# Building a Three-Helix Binder Against a Pentatricopeptide Repeat Protein

## The target and its site

The target is a pentatricopeptide repeat-containing protein from Mesangiospermae, the group holding most flowering plants; the chain used here may be only one domain of it. Proteins of this family are built from repeated helical pairs and typically bind RNA.

Target sequence: MLSKGQGNTMRTYELLVCALEKDNRAEEAHRIWQKKIAHDLHSVPWRFCHLMLATYYRNNRLDRLVKLFKELEACGRKLPSKDIIWKVEDAYEMLGLPEEKKALLDKYKDLYNKPSRNDRKKGSKFKKAEMNKTAG

The binder is a minibinder of 73 residues, folded as three helices. Every structure and every binding effect described below was computed, not measured in a laboratory.

Starting binder: SNGGLGAEGEEEEELLAERELEREKRRLKRMFDNPRLRRLVRARIERSLRAIENDAPESDIEQAYRDMMAAAN

The two are predicted to dock like this:
């Protein structure tokens, strides 16, 4: 209904989210997402959705990552990339959600079985301290 | 509904827009590496956040961002 001009505004929000994360203000990036973007996910550029999932992952907000992923699945727009499936799988594992992890892998087994390796991420060092904590 | 006319031209335009966005993300990273530019970016981020919090029109939000990027020059 009100779709005009969304491209420029969404570009602006995407860059602002990037700037906020660079400034170590991921919580403020999350608030913008919730206030301006999340209510109309079907209109959001796919690359922005992927950025937000990656932002949650990099900032150890795995609860938000899986919530957003489920909302995107409900939209039914596109198949997620293998990189996104890996992040969601890891999130379910770390959150102690084995049934959700199994359902994910079963649902996306064709994507999982045919690897498209664009994985250049190397930021696993800082997650070691977080993985040693039991759930608070 | 714009997908049916000039499919090759629209596909190329979309690729150019994605390249431009990635270029702007790299510029933003460089601005944060420079302490003087970082201060300017932070000040303009606050202006954009205030516009969003006040439910300003989308054109005002876009202008606040453009002012942020222009301050680096």
């Amino acid at each position: 209904m009100l779709s005009k001009g969304q491209g420029n505004t969404m570009r602006t929000y995407e860059l602002l989210v990037c700037a906020l994360e660079k400034d170590n203000r991921a919580e403020e990036a999350h608030r913008i997402w919730q206030k301006k973007i999340a209510h109309d996910l079907h209109s959001v550029p796919w690359r922005f959705c992927h950025l937000m999932l990656a932002t949650y992952y990099r900032n150890n907000r795995l609860d938000r990552l899986v919530k957003l992923f489920k909302e995107l699945e409900a939209c039914g727009r596109k198949l997620p990339s293998k990189d996104i499936i890996w992040k969601v799988e890891d999130a379910y594992e770390m959150l102690g959600l084995p049934e959700e992890k199994k359902a994910l892998l079963d649902k996306y087994k064709d994507l999982y079985n045919k690897p498209s390796r664009n994985d250049r991420k190397k930021g696993s060092k800082f997650k070691k301290a977080e993985m040693n904590k039991t759930a608070g | 509904s714009n997908g049916g006319l000039g499919a090759e031209g629209e596909e190329e335009e979309e690729l150019l827009a994605e390249r431009e966005l990635e270029r702007e993300k790299r510029r933003l990273k460089r601005m944060f590496d420079n302490p003087r530019l970082r201060r300017l970016v932070r000040a303009r981020i606050e202006r954009s956040l205030r516009a969003i919090e006040n439910d300003a029109p989308e054109s005002d939000i876009e202008q606040a961002y453009r002012d942020m990027m222009a301050a680096a020059n």

The site lies mostly on the target's helices. Its middle is greasy, with L15, L16, A19, L20 and I32, and Y13 adds an aromatic ring. Charge surrounds this patch: R11, K22, R25, K35, K36 and R47 are positive, while E14, D23 and E28 are negative. In the starting model, binder helix 1 ran along L15, A19 and K22, helix 2 set I45, L49 and I52 against the greasy middle, and helix 3 met T9, Y13 and L15. Each step below changed the baseline, meaning the best design so far.

## Helix 3 beside T9 and Y13

Step 1 combined E53D and I61V. On helix 2, the backbone of binder E53 hydrogen-bonded to target K35; on helix 3, I61 packed against target Y13. Predicted binding was unchanged, and the baseline stayed as it was. D53 now formed a salt bridge with target R31, while V61 kept only light contact with T12 and Y13. Valine is slightly smaller than isoleucine but just as greasy, which may be why the swap was tolerated.

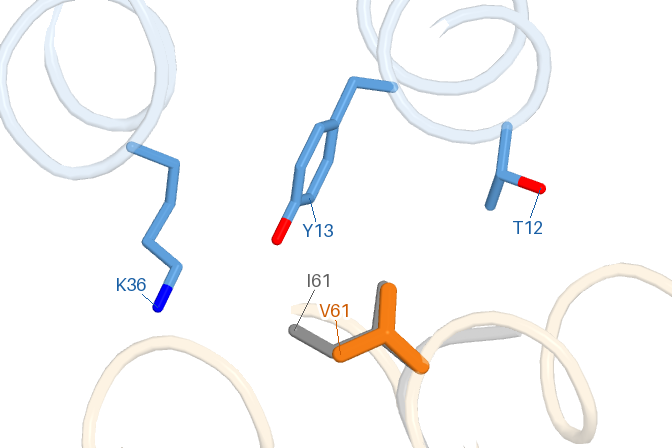
I61V on the binder (old side chain gray, new one orange) near target residues T12, Y13 and K36 (blue). These views use one predicted model apiece and draw its polar contacts as dashes; a bond that most other predictions lack is treated as absent in the text.

Step 2 combined E58K and E62Q, both on helix 3. E58 hydrogen-bonded to target T9 and packed on it; E62 also hydrogen-bonded to T9, including its backbone, and packed on N8 and T9. The pair was predicted to be harmful, so the baseline was kept. K58 touched Q6 and T9 only lightly, and Q62 held a single kind of hydrogen bond to T9. Both changes removed negative charge near the target's K35 and K36, a plausible reason for the loss.

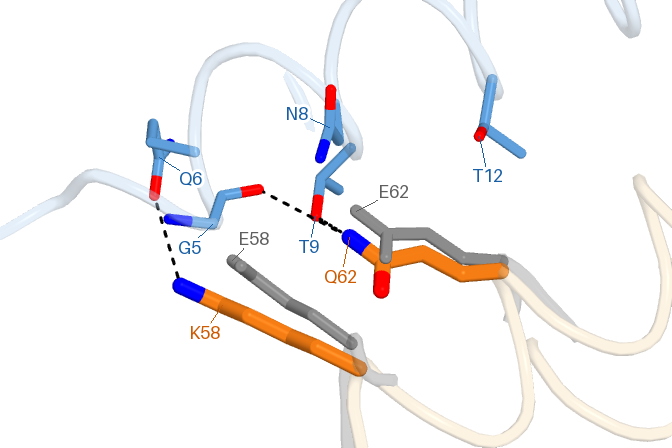
E58K and E62Q near target residues G5, Q6, N8, T9 and T12.

## Helix 2, from D23 to K36

Step 3 brought together R42H, I52D and Y65L. Binder R42 packed on target D23 and formed a salt bridge with it, I52 packed on Y13 and K36, and Y65 on helix 3 packed on T12 and L15. Predicted affinity decreased sharply, and the change was dropped. The model no longer placed the binder reliably, so new contacts cannot be read. Putting a charged aspartate where greasy I52 had sat probably hurt, though the three changes cannot be separated.

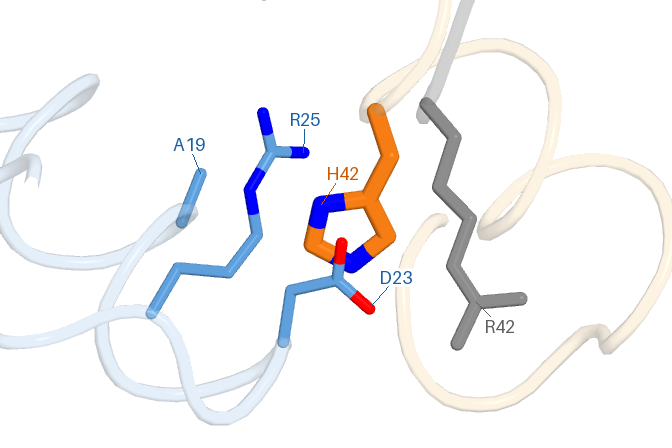
R42H, laid onto the earlier design's pose, near target residues A19, D23 and R25.

Step 4 tried R42N with L49A. R42 again supplied the salt bridge to target D23, and L49 packed on L20 and I32. This variant scored far below the baseline, which carried on unaltered. Once more there was no dependable placement to inspect. Asparagine lacks arginine's charge and alanine lacks leucine's greasy bulk, so either loss, or both, may be to blame.

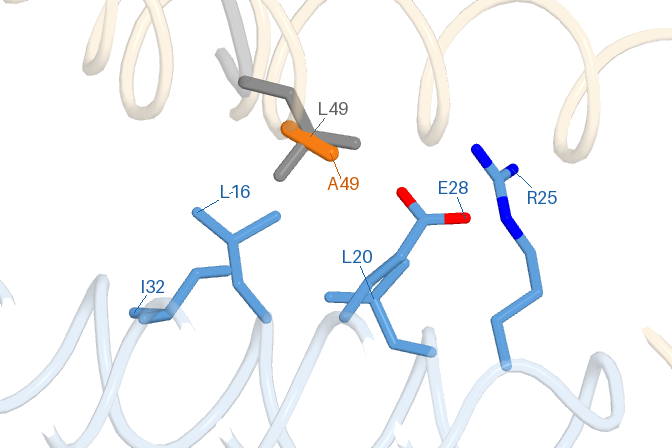
L49A near target residues L16, L20, R25, E28 and I32.

Step 5 placed two tryptophans, I52W and D55W. I52 packed on target Y13 and K36, while D55, in the loop after helix 2, formed salt bridges with K35 and K36. The design was predicted to bind much more weakly and was set aside. Its position on the target was also uncertain. Tryptophan is far bulkier than isoleucine and cannot replace aspartate's negative charge beside two lysines, which may explain the drop.

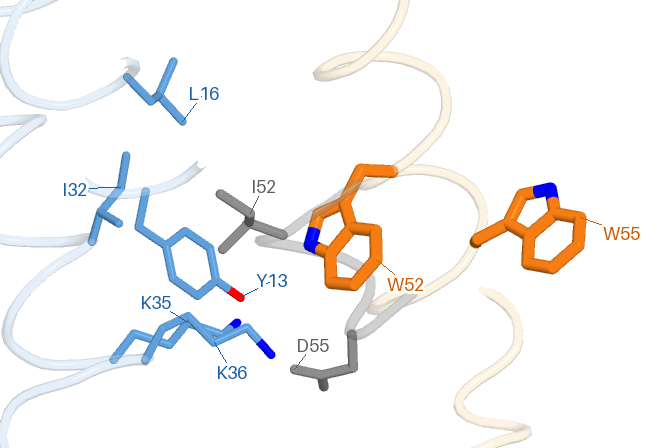
I52W and D55W, laid onto the earlier design's pose, near target residues Y13, L16, I32, K35 and K36.

## Around L15, R11 and the K22–D23 edge

Step 6 joined N2Y, E24Y and Y65M. Binder N2 had no steady contact with the target; E24 formed a salt bridge with R11 and packed on L15; Y65 packed on T12 and L15. Predicted binding improved, and all three changes entered the baseline. The binder shifted somewhat on the target. Y24 kept L15 but gave up the salt bridge, Y2 still touched nothing steadily, and M65 reached L16 as well as T12 and L15. Methionine's flexible, greasy chain suits that leucine-rich surface, but the gain cannot be assigned to it alone.

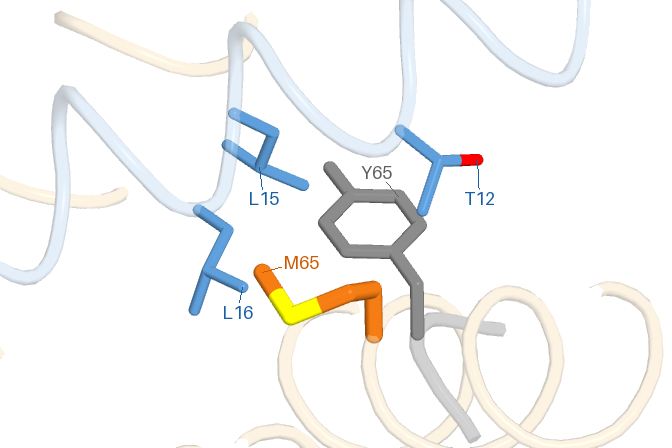
Y65M near target residues T12, L15 and L16.

Step 7 paired F32Y with R66E. In the new baseline, F32 on helix 1 packed on target K22 and D23, and R66 made no steady contact. Predicted binding was unchanged, so neither change was adopted. Y32 held the same packing and added a hydrogen bond to D23, while D55 lost its salt bridge with K35. Tyrosine keeps the aromatic ring, which may be why it was accepted.

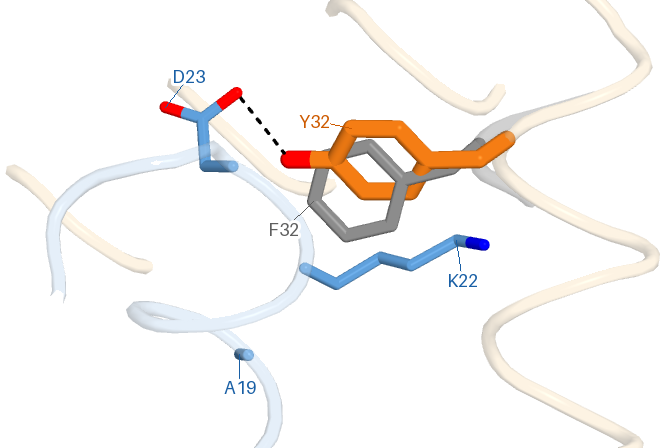
F32Y near target residues A19, K22 and D23.

Step 8 changed two helix 1 residues, E13M and E20R. E13 had no steady contact, while E20 formed a salt bridge with target R11. The pair was predicted to be harmless, and the baseline remained in place. That is a surprise, because R20 put a positive charge next to the positive R11. The contacts do not explain why this cost nothing.

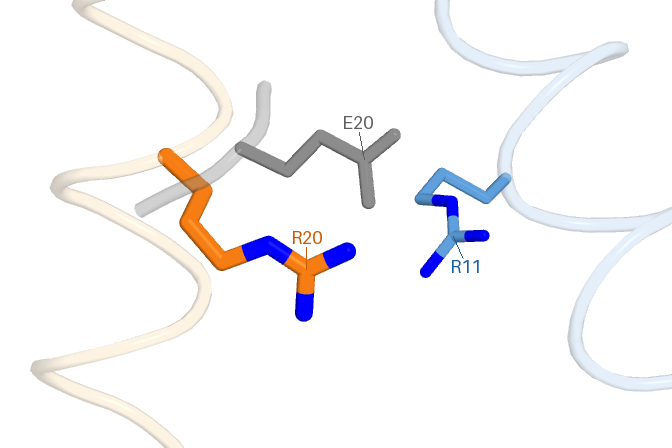
E20R near target residue R11.

## The acid and greasy contacts of helices 2 and 3

Step 9 joined R42L and E62R. R42 bound target D23 by packing and a salt bridge; E62 now packed on T12. The result was predicted to be strongly harmful, and the baseline was retained. L42 still packed on D23, and the binder's R38 picked up a salt bridge to it, yet R62 had only a hydrogen bond to T9, and E58 lost its packing on Y13. Reversing the charge at position 62, near the target's lysines, is one likely contributor.

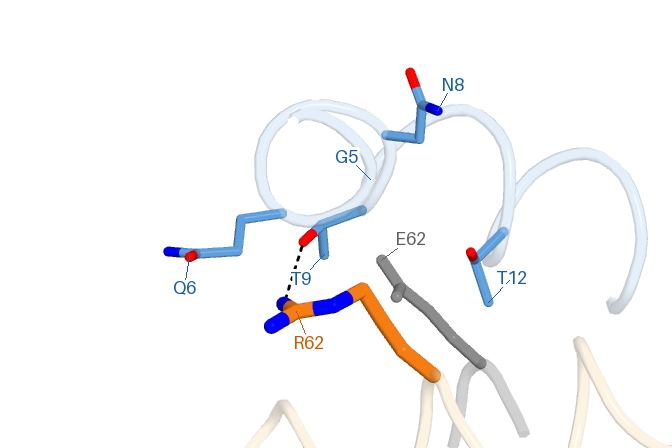
E62R near target residues G5, Q6, N8, T9 and T12.

Step 10 tested A17E and I52L. A17 on helix 1 packed on target R47; I52 packed on Y13, I32, K35 and K36. The variant scored below the baseline and was not kept. E17 gained a salt bridge with R47, but L52 no longer packed on K35. Leucine is as greasy as isoleucine but differently shaped, so fit at position 52 may matter; the added salt bridge evidently did not make up the difference.

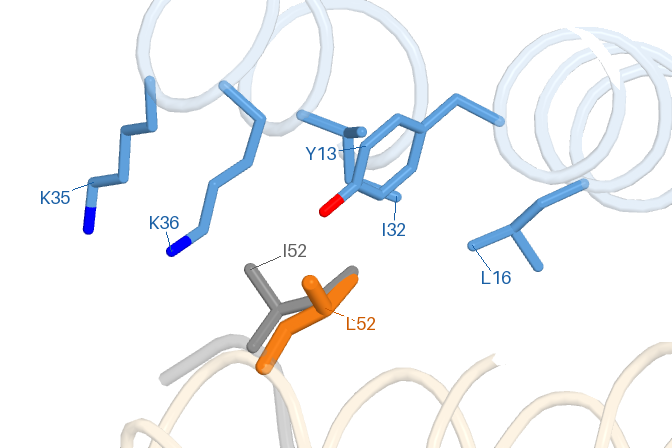
I52L near target residues Y13, L16, I32, K35 and K36.

Step 11 coupled L40I with E58D. L40 on helix 2 had no steady target contact, while E58 packed on T9 and Y13 and hydrogen-bonded to Y13. This design was predicted to bind more tightly, and it became the baseline. D58 kept all of those contacts and added a salt bridge with target K36. That new pairing of opposite charges is the likeliest reason, though L40I was never tested apart from it.

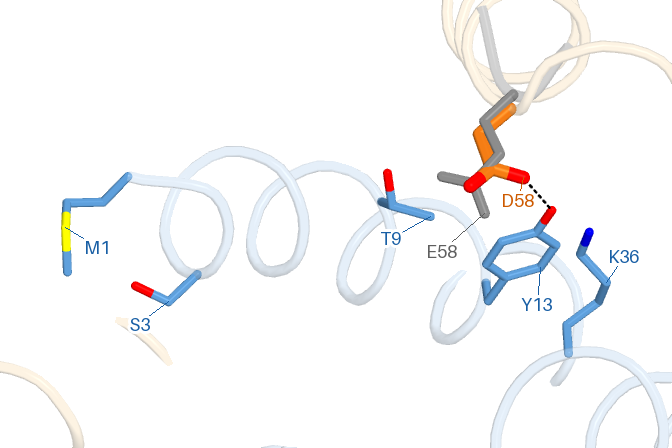
E58D near target residues M1, S3, T9, Y13 and K36.

## Packing in the middle, charge at the rim

Step 12 put F32L together with E46Y. F32 packed on target K22 and D23, and E46 on helix 2 formed a salt bridge with R25. Predicted affinity fell by a large margin, leaving the baseline untouched. The binder could not be placed with confidence. Leucine lacks the aromatic ring and tyrosine lacks the negative charge that faced R25; either could account for the loss.

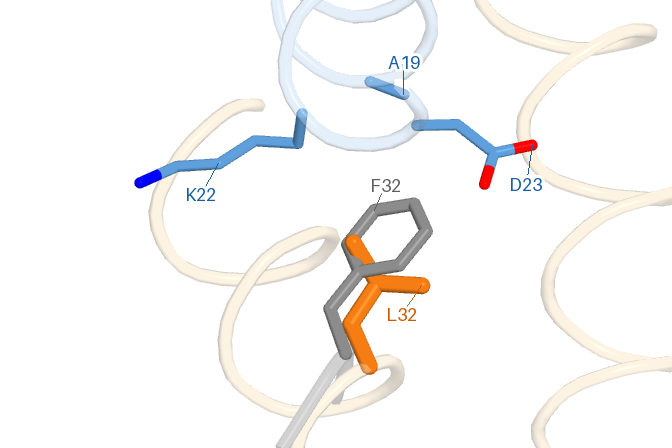
F32L, laid onto the earlier design's pose, near target residues A19, K22 and D23.

Step 13 made three changes, L28I, L49I and E62A. L28 on helix 1 packed on target L15, C18 and A19; L49 packed on L20 and I32; E62 hydrogen-bonded to T9 and packed on T12. Predicted binding was reduced, and the baseline held. I28 traded L15 for K22, I49 made only light contacts, and A62 kept T12 but not the hydrogen bond. Alanine has no polar group in its side chain to offer T9, which probably accounts for part of the loss.

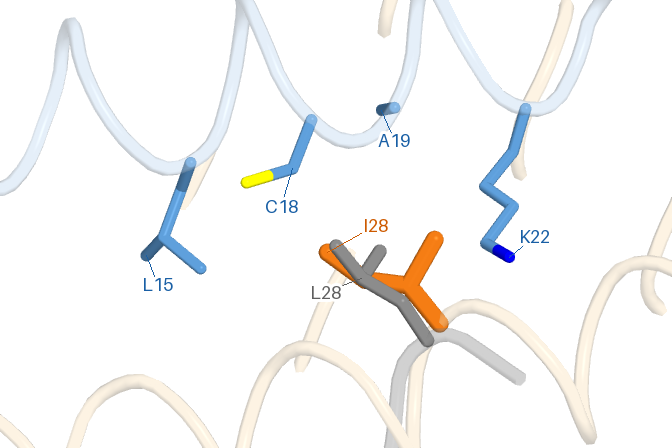
L28I near target residues L15, C18, A19 and K22.

Step 14 combined S48F with D55E. S48 on helix 2 packed on target L16, and D55 formed a salt bridge with K35. The new design scored far below the baseline and was discarded. The whole binder moved: F48 reached T12 and L16, but E55 only grazed K36, I45 left L20, and D58 left T9. Phenylalanine's bulk at a spot suited to small serine may have forced the move.

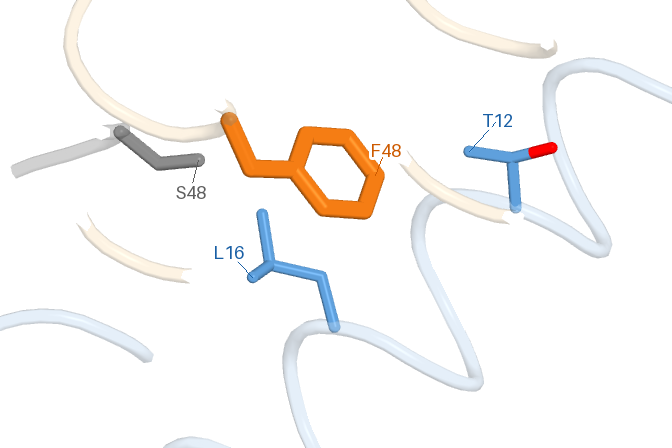
S48F near target residues T12 and L16.

## Helix 1 and the edges of the site

Step 15 paired Y24N with I61V. Y24 packed on target L15, and I61 packed on Y13. Predicted binding was improved, and both changes joined the baseline. N24 still packed on L15 and V61 on Y13, so the contacts do not explain the gain, nor do they show which change supplied it.

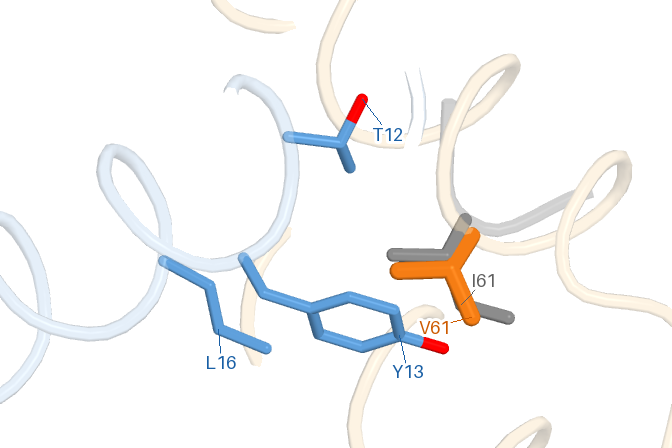
I61V near target residues T12, Y13 and L16.

Step 16 tried E11A and R38T. E11 only grazed target K78, and R38 had no steady contact. Predicted affinity did not change, and the baseline was left alone. Neither new residue made steady contact, which fits positions that carried little of the interface to begin with.

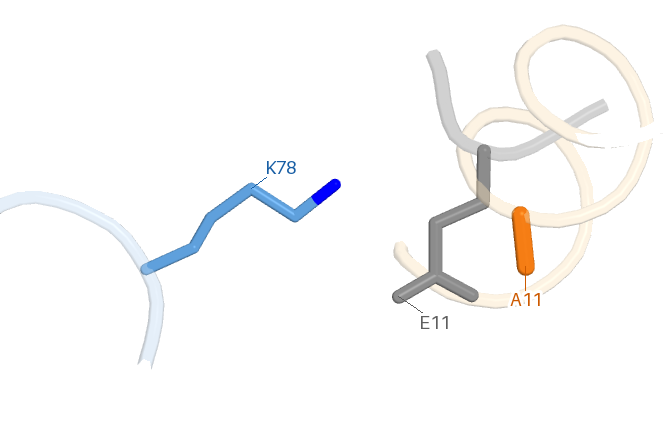
E11A near target residue K78.

Step 17 returned to E11 with E11W, alongside F32H. E11 again sat lightly by target K78, while F32 packed on A19, K22 and D23. The outcome was level with the baseline, which was kept. W11 touched nothing steadily; H32 packed on K22 and hydrogen-bonded to D23 and to the backbone of K22. Histidine is aromatic and polar, so new hydrogen bonds may have offset the lost packing.

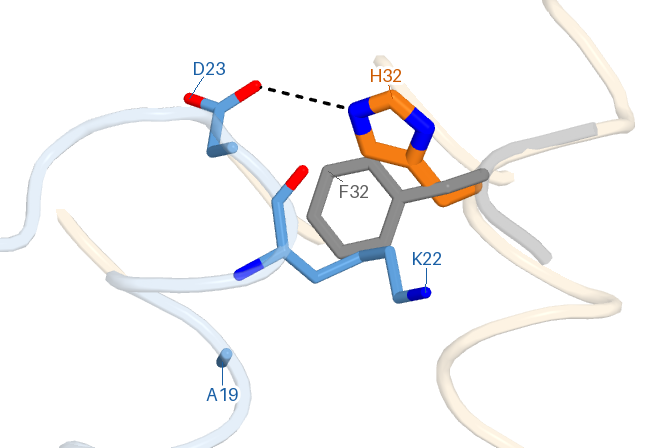
F32H near target residues A19, K22 and D23.

Step 18 joined K29H, F32V and L49R. K29 packed on target K22, F32 on A19, K22 and D23, and L49 on L20 and I32. The trio was predicted to be harmful and was not carried forward. H29 kept K22, and V32 lost A19. R49 formed a salt bridge with E28 but sat near the like-charged R25. Giving up leucine's greasy contacts for a charge is a likely cost.

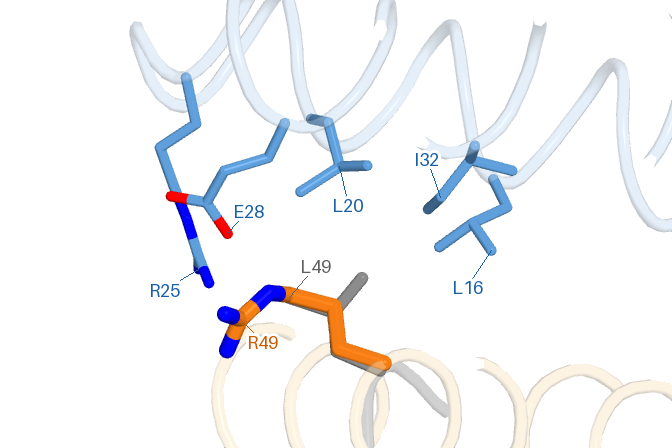
L49R near target residues L16, L20, R25, E28 and I32.

## What this target wants from a binder

The best design overall was the one reached at step 15, predicted to bind far more tightly than the start. It carries N2Y, E24N, L40I, E58D, I61V and Y65M.

Final binder: SYGGLGAEGEEEEELLAERELERNKRRLKRMFDNPRLRRIVRARIERSLRAIENDAPDSDVEQAMRDMMAAAN

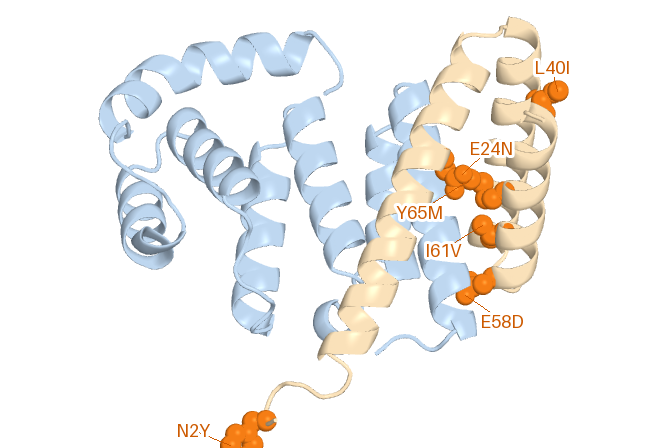
The whole final complex, target pale blue and binder pale orange, with side chains that differ from the start as orange spheres.

The predictions favor a greasy center on helix 2. Binder L49 faces target L20 and I32, and I52 faces Y13, I32 and the lysines. Every replacement tried at either position came in a design that scored lower, whether smaller, bulkier, charged or merely reshaped. Small S48 beside L16 also looks worth keeping.

Around that center, charges should oppose the target's. R42 answers D23, E46 answers R25, and D55 answers K35; all changes at these positions fell in designs with large predicted losses, although always with partners. On helix 3, an acid at 62 by T9 and aspartate at 58 near K36 look favorable. The rule has limits, since E20R beside R11 appeared harmless.

At position 32, an aromatic side chain seems the safer choice by K22 and D23: tyrosine and histidine were tolerated, while leucine and valine appeared in weaker designs. Valine at 61 is acceptable against Y13. Methionine at 65 suits T12, L15 and L16, though its own share of the gain is unknown. Positions 11 and 38 seem free to vary.

What to avoid, then, is charge or misfitting bulk in the greasy center, and lost or reversed charge near D23 and the lysines. Because most changes were tested together, these remain computed preferences, best checked one residue at a time.